# Changes to a minibinder against a YwqK family antitoxin

The target was the toxin-antitoxin system YwqK family antitoxin from Marinimicrobia bacterium.

Target sequence: MSRGNIKYNHIKVGTLKIEKSVHRNDEYSRTTIYNRSGKVREIKNYKNDKLDGDFEAYWPNGKVHTRGEYKKGCRIGSWSFYNDKGNLIQEEKHDKNS

Starting binder sequence: HKLKIRIYLYGPKDPKEKPLRIDFFQEGKRWKVEVSLFDPKTKKARLLARYSFKSEEEASRQVERVQNSFGDKYFPHVDIFKLKFQ

Folding the sequences together gives this model.
Amino acid sequence: MSRGNIKYNHIKVGTLKIEKSVHRNDEYSRTTIYNRSGKVREIKNYKNDKLDGDFEAYWPNGKVHTRGEYKKGCRIGSWSFYNDKGNLIQEEKHDKNS
Amino acid sequence: HKLKIRIYLYGPKDPKEKPLRIDFFQEGKRWKVEVSLFDPKTKKARLLARYSFKSEEEASRQVERVQNSFGDKYFPHVDIFKLKFQ
């Protein structure tokens, strides 16, 4: 049961299921949002309650909508946005320090 | 701790269309749902509707009704806030 201080919380609201896991005395957490059929809709990672790490969002059909990364609450690096047919429609570049 | 769940519904049909913001939380013995039109540019929201229910399940069904009326092709963003007891 214990996995090095990993704790899970599950919340159901409307059509969404929200899974929040925390570990290392709440230093790291991850929120995963699923639709009613169990497909992943969004994944956010946090460090010390700020967005930090990979971000992914998905269309209802399971194709990627957004891929990117946060650091200390800010978008960094390349962010890619796709339509529901899998075609890249936009890219954004973000500075490390902004 | 009691939680507030804030759901943003961003639609794909018109990228200039403002998303809906749905707040879901318990206040006292009642469960509230607040639906707002959110402006990402100004970070301000205009309240469209406020609902109050005796049960979590009724409030959750109201959130579902709002989601369904918005359509099938949205991408949610969810924030979770901790609320202090009163």

All structures and outcomes were computational predictions, and nothing was measured in a lab.

## Candidate 1: I5K, E64N, V78S

The I5K, E64N and V78S changes seemed to hurt predicted binding badly. In the starting binder, Ile5 packed against target Ile11 and Val13, Glu64 paired with target Arg36, and Val78 rested on target Ile18 and Ile33. The candidate could not be placed reliably, perhaps because two hydrophobic contacts and a charge pair were disturbed together. The start remained the running best.

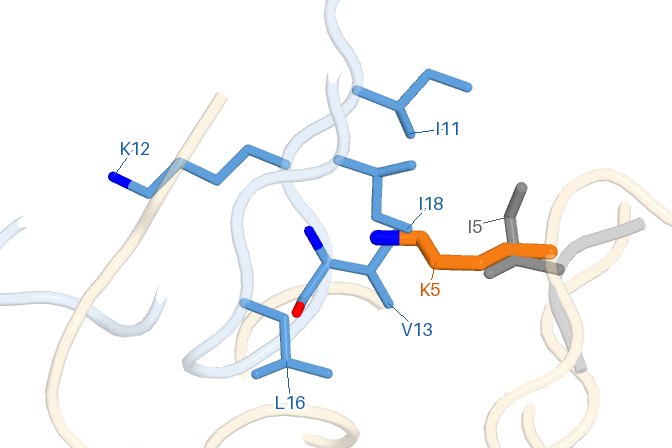
I5K laid onto the earlier pose near target Ile11, Val13 and Leu16, with the old side chain gray, the new one orange and target residues blue. Here and below, any dashes link polar atoms that lie close in one sampled model; the description keeps to bonds found in a majority of the models.

## Candidate 2: P76V, H77S

The modelled interface after P76V and H77S was plausibly more stable. In binder strand 5, Pro76 had packed against target Leu16 and Arg41, which valine only grazed. Ser77 kept histidine's hydrogen bond to target Glu42, while binder Tyr74 lost one to target Thr15. These contacts did not explain the gain, though valine generally suits a strand better than proline. Both changes were carried forward.

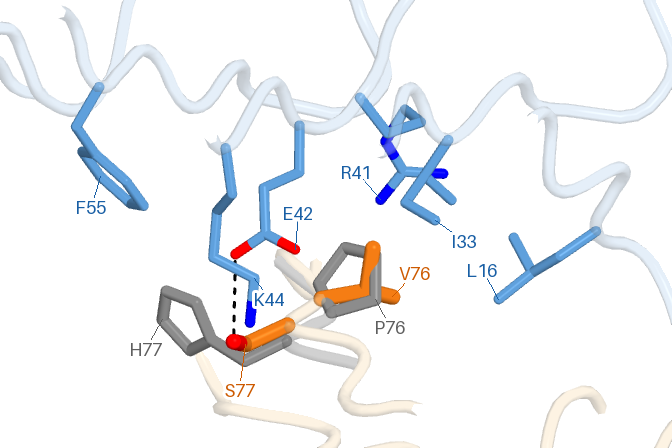
P76V and H77S near target Leu16, Arg41 and Glu42.

## Candidate 3: K73A, F75P, S77K

With K73A, F75P and S77K applied, contact with the target was expected to weaken. Binder Pro75 lost phenylalanine's packing on target His65, and Lys77 lost serine's bond to target Glu42. A backbone bond to target Arg41 passed from binder Tyr74 to Ala73, and Val78 lost one to target Glu42, suggesting that proline disturbed the strand pairing.

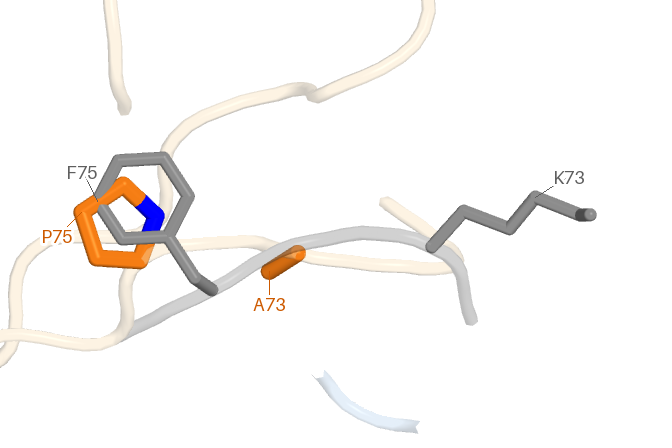
K73A and F75P, with the old binder laid onto the new pose and no target residue close enough to draw.

## Candidate 4: I5V, F24L, E64R

Once I5V, F24L and E64R were made, the predicted interaction was severely undermined. The binder's shorter Val5 only brushed target Ile11 and Val13, although Leu24 still reached Val13. On binder helix 1, Arg64 gave up the salt bridge to target Arg36. Thinner packing and the reversed charge may both have contributed.

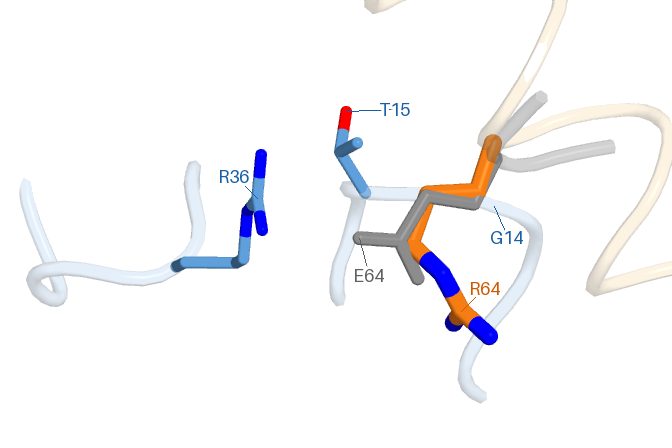
E64R near target Gly14, Thr15 and Arg36.

## Candidate 5: S60A, Q67M

Once S60A and Q67M were introduced, the design became a weaker binder in the prediction. Binder Ser60 had hydrogen-bonded to the backbone of target Gly14, and Gln67 to target Thr15. Ala60 made little contact, and Met67 merely packed along target Gly14 to Leu16. This target loop apparently favored polar partners.

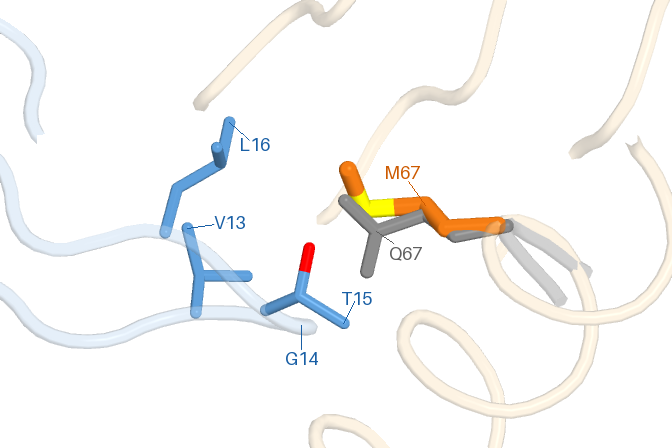
Q67M near target Gly14, Thr15 and Leu16.

## Candidate 6: V63M, N68F, S77D

The V63M, N68F and S77D changes seemed to do great harm to modelled binding. On the binder helix, Met63 kept target Val13 but lost Gly14, while Phe68 gained packing on target Thr15. Binder Asp77 formed a salt bridge with target Lys44 but put a negative charge beside Glu42, serine's former partner, where repulsion may have outweighed the gain.

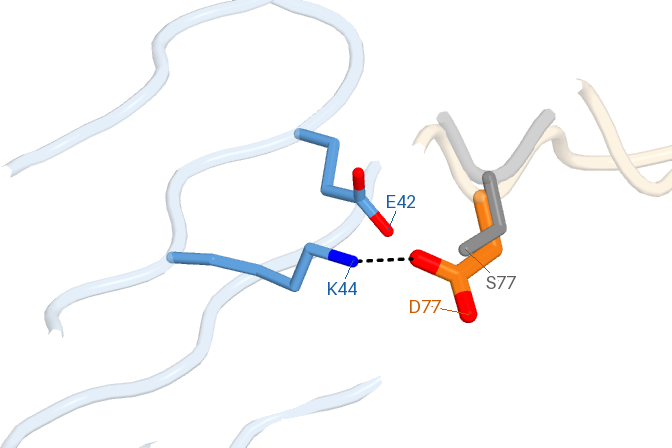
S77D near target Glu42 and Lys44.

## Candidate 7: F75M, V76R, V78A

The computed interface after F75M, V76R and V78A was plausibly far less stable. Binder Met75 made a backbone bond to target Arg41, and Arg76 took over Phe75's contact with target His65. Binder Ala78 kept its backbone bonds but no longer reached target Ile18 and Ile33, so strand pairing alone seemed insufficient.

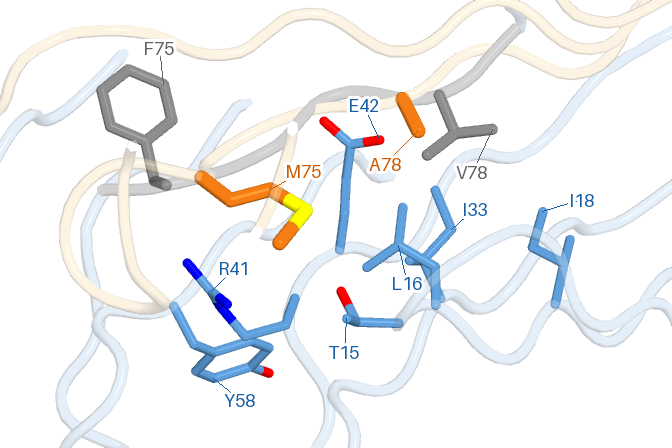
V78A and F75M near target Ile18, Ile33 and Arg41.

## Candidate 8: E17S, E56Q, I80V

With E17S, E56Q and I80V applied, contact with the target was expected to strengthen. In binder strand 5, Val80 settled against target Lys20 and Thr31, which isoleucine had only skimmed, suggesting a better fit for the smaller side chain. Binder Gln56 came into light contact with target Ile11 and Lys12, while loop position 17 had no lasting contact either way. All three changes entered the running best.

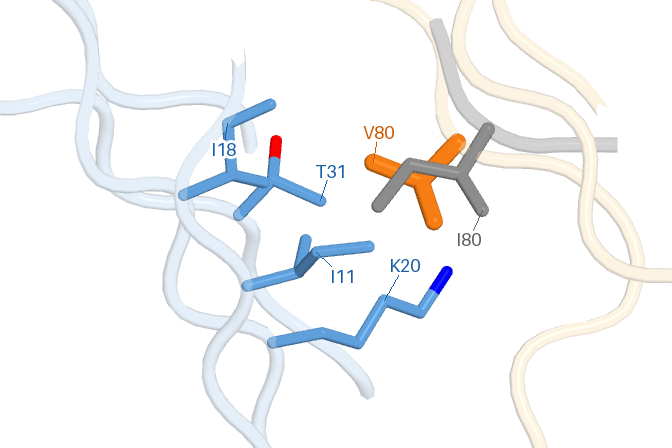
I80V near target Ile18, Lys20 and Thr31.

## Candidate 9: I7W, S77K, F85D

Once I7W, S77K and F85D were made, the modelled interaction was greatly weakened. Binder Trp7 held target Val13 but lost Leu16, and Lys77 lost the bond to target Glu42 and lay near the like-charged target Arg75. Binder Asp85 abandoned phenylalanine's packing on target Lys7, Asn9, Lys20 and Val22. Any of these losses could have mattered.

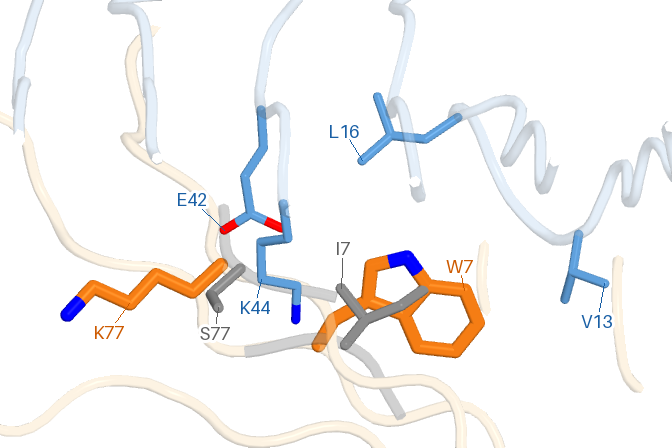
I7W and S77K near target Val13, Leu16 and Glu42.

## Candidate 10: F75S, V78W, L83N

With F75S, V78W and L83N introduced, the design became a much weaker predicted binder. Its pose shifted, and Trp78, probably too bulky, lost valine's packing and its backbone bonds to target Glu42 and Lys44. The binder's polar Ser75 and Asn83 also gave up packing, the first on target His65 and the second on target Asn9 and Lys20.

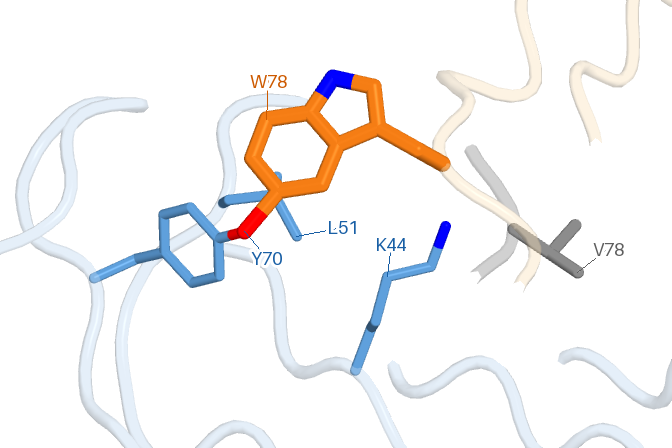
V78W near target Lys44, Leu51 and Tyr70, with the old binder laid onto the new pose.

## Candidate 11: E64K, D79K, F85W

The E64K, D79K and F85W changes seemed to hurt predicted affinity. The lysines removed two salt bridges, from binder Glu64 to target Arg36 and from binder Asp79 to target Lys44. Binder Trp85 still packed, now on target Lys7, Tyr8 and Val22, making the charge reversals the likelier cause.

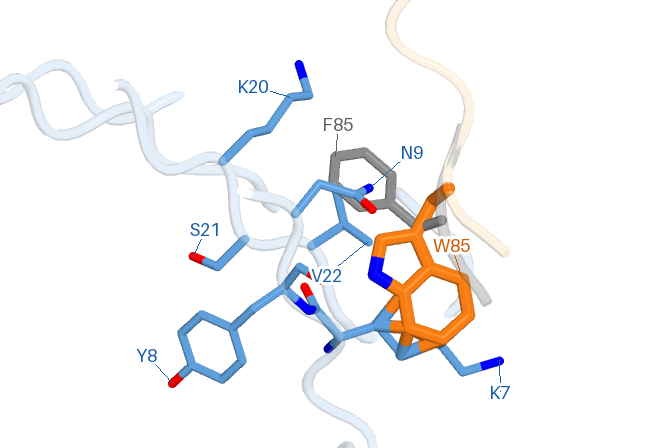
F85W near target Lys7, Tyr8 and Val22.

## Candidate 12: Q56K, E64T, S77V

The modelled interface after Q56K, E64T and S77V was plausibly less stable. Binder Thr64 stayed against target Gly14 and Thr15 but had no charge to pair with Arg36. Binder Val77 touched target Glu42 without serine's hydrogen bond, and Lys56 remained peripheral. Packing apparently did not replace the polar contacts.

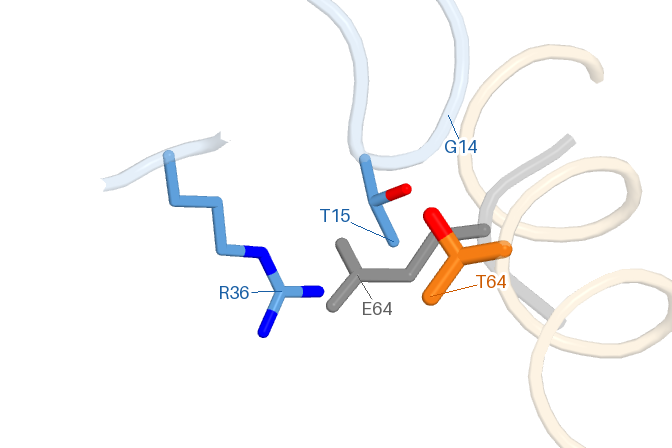
E64T near target Gly14, Thr15 and Arg36.

## Candidate 13: I7W, E64R, F75H

With I7W, E64R and F75H applied, contact with the target was expected to weaken sharply. Binder Trp7 again lost target Leu16, while His75 preserved packing on target His65. Binder Arg64 bonded to the backbone of target Gly14, but probably repelled Arg36, which glutamate had attracted.

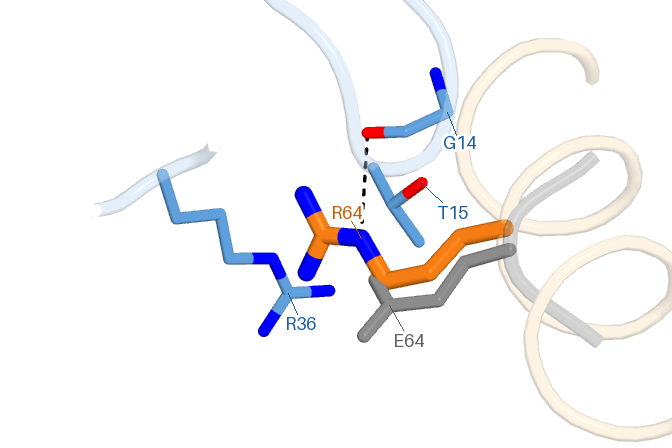
E64R beside target Gly14, Thr15 and Arg36.

## Candidate 14: V76T, V80I

Once V76T and V80I were made, the computed interaction was undermined. Binder Thr76 gained a hydrogen bond to target Arg41, but Ile80 kept only target Thr31, losing Lys20. Binder Val78 also slipped off target Ile18, and binder Ile7 off target Val13. Either change could have altered how the strand sat.

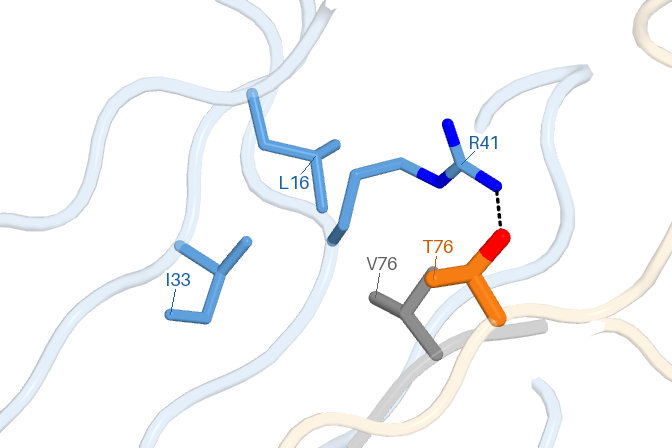
V76T near target Leu16, Ile33 and Arg41.

## Candidate 15: V78T, L83M

Once V78T and L83M were introduced, predicted binding was neither clearly tighter nor weaker. Binder Thr78, shaped like valine, kept the backbone bonds and packing on target Ile33, trading Ile18 for another bond to Glu42. Binder Met83 held target Asn9 and exchanged Lys20 for Ile11. The trades may have balanced, and neither change was kept.

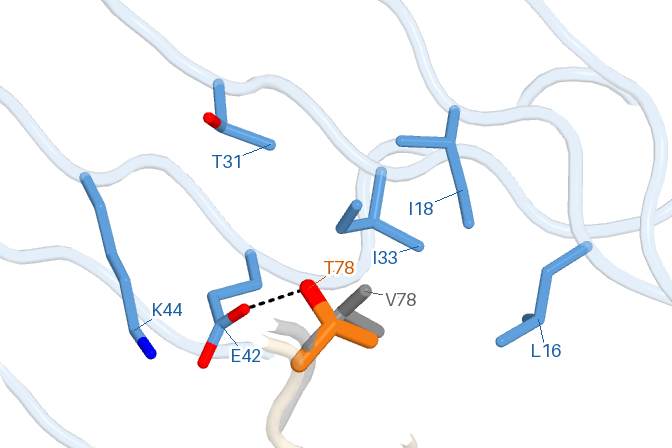
V78T near target Ile18, Ile33 and Glu42.

## Candidate 16: L3I, D14N, K84D

The L3I, D14N and K84D changes seemed to help modelled binding. In binder strand 1, Ile3 packed against target Ile11, which leucine had only brushed, and binder Ile5 and Gln56 joined it there. Binder Phe75 also gained target Trp59. In the binder's loops, position 14 stayed out of contact and Asp84 lost a backbone bond to target Asn9. Better burial of target Ile11 may explain the gain, though no change was isolated. All three were carried forward.

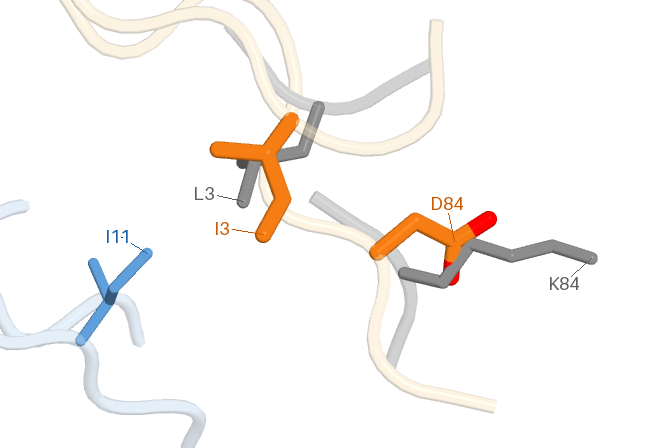
L3I and K84D, with target Ile11.

## Candidate 17: S60R, E64D, F75Q

The predicted interface after S60R, E64D and F75Q was plausibly much less stable. Binder Arg60 lost both of serine's bonds to target Gly14, reaching the Lys12 backbone instead. Binder Asp64 kept the salt bridge but lost target Thr15, and Gln75 bonded to target His65 but left Trp59. Arginine may have been too large to sit close to the target loop.

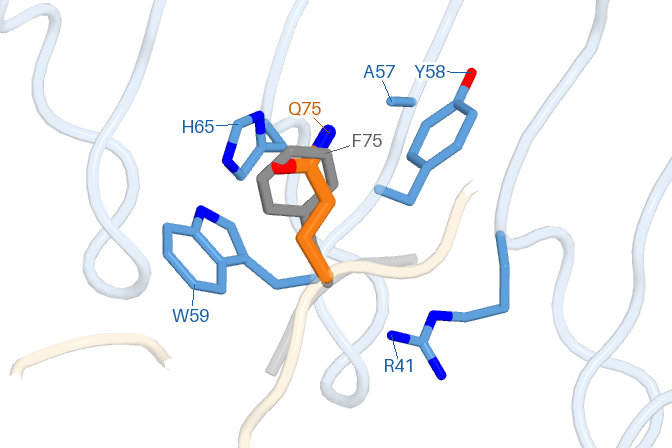
F75Q near target Arg41, Trp59 and His65.

## Candidate 18: F24I, Y74P, S77P

With F24I, Y74P and S77P applied, contact with the target was expected to weaken greatly. Binder Ile24 still met target Val13, but Pro74 lost the backbone bond to target Arg41, Pro77 lost the bond to target Glu42, and the pose moved. Proline restricts the backbone and lacks an amide hydrogen, so it probably disrupted binder strand 5 and the preceding loop.

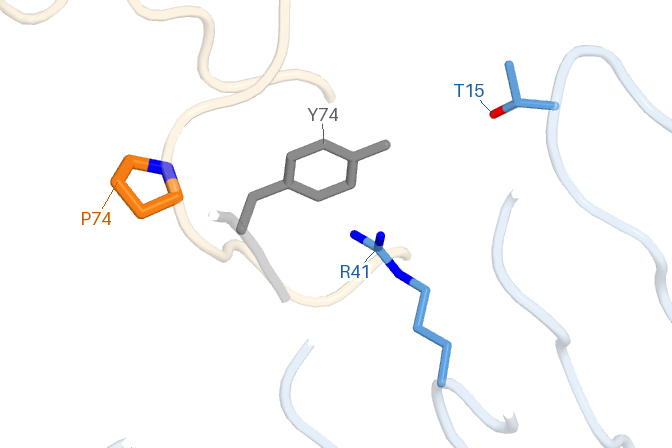
Y74P near target Thr15 and Arg41.

## The final design

Candidate 16 was the overall best, with far better predicted binding than the start. It carried L3I, D14N, E17S, E56Q, P76V, H77S, I80V and K84D.

Final sequence: HKIKIRIYLYGPKNPKSKPLRIDFFQEGKRWKVEVSLFDPKTKKARLLARYSFKSQEEASRQVERVQNSFGDKYFVSVDVFKLDFQ

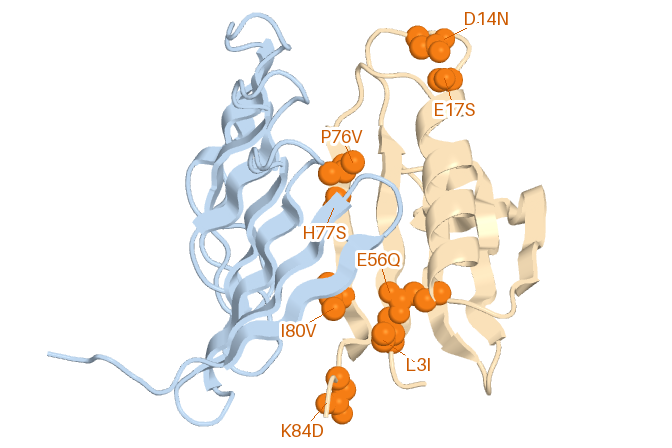
The final complex, with the target pale blue, the binder pale orange and side chains that differ from the start as orange spheres.

## What the predictions favored

Because changes came in groups, preferences at single positions were inferences. The predictions favored hydrophobic cover for target Ile11, Val13 and Leu16, supplied by binder Ile3, Ile5, Ile7, Phe24 and Val63. They favored hydrogen bonds from binder Ser60 and Gln67 to target Gly14 and Thr15, and the binder's acidic Glu64 and Asp79 opposite target Arg36 and Lys44.

Along binder strand 5, they favored compact, branched valines at 76, 78 and 80, with position 78 bonded through its backbone to target Glu42 and Lys44. Threonine was tolerated there alongside L83M. A small, neutral hydrogen-bonding side chain suited binder position 77, leucine or methionine suited 83, and phenylalanine suited 75 and 85.

The binder features to avoid, by these predictions, were proline at 74 to 77, charge at 77, positive charge at 64 or 79, tryptophan at 7, and anything much smaller or larger than valine at 78.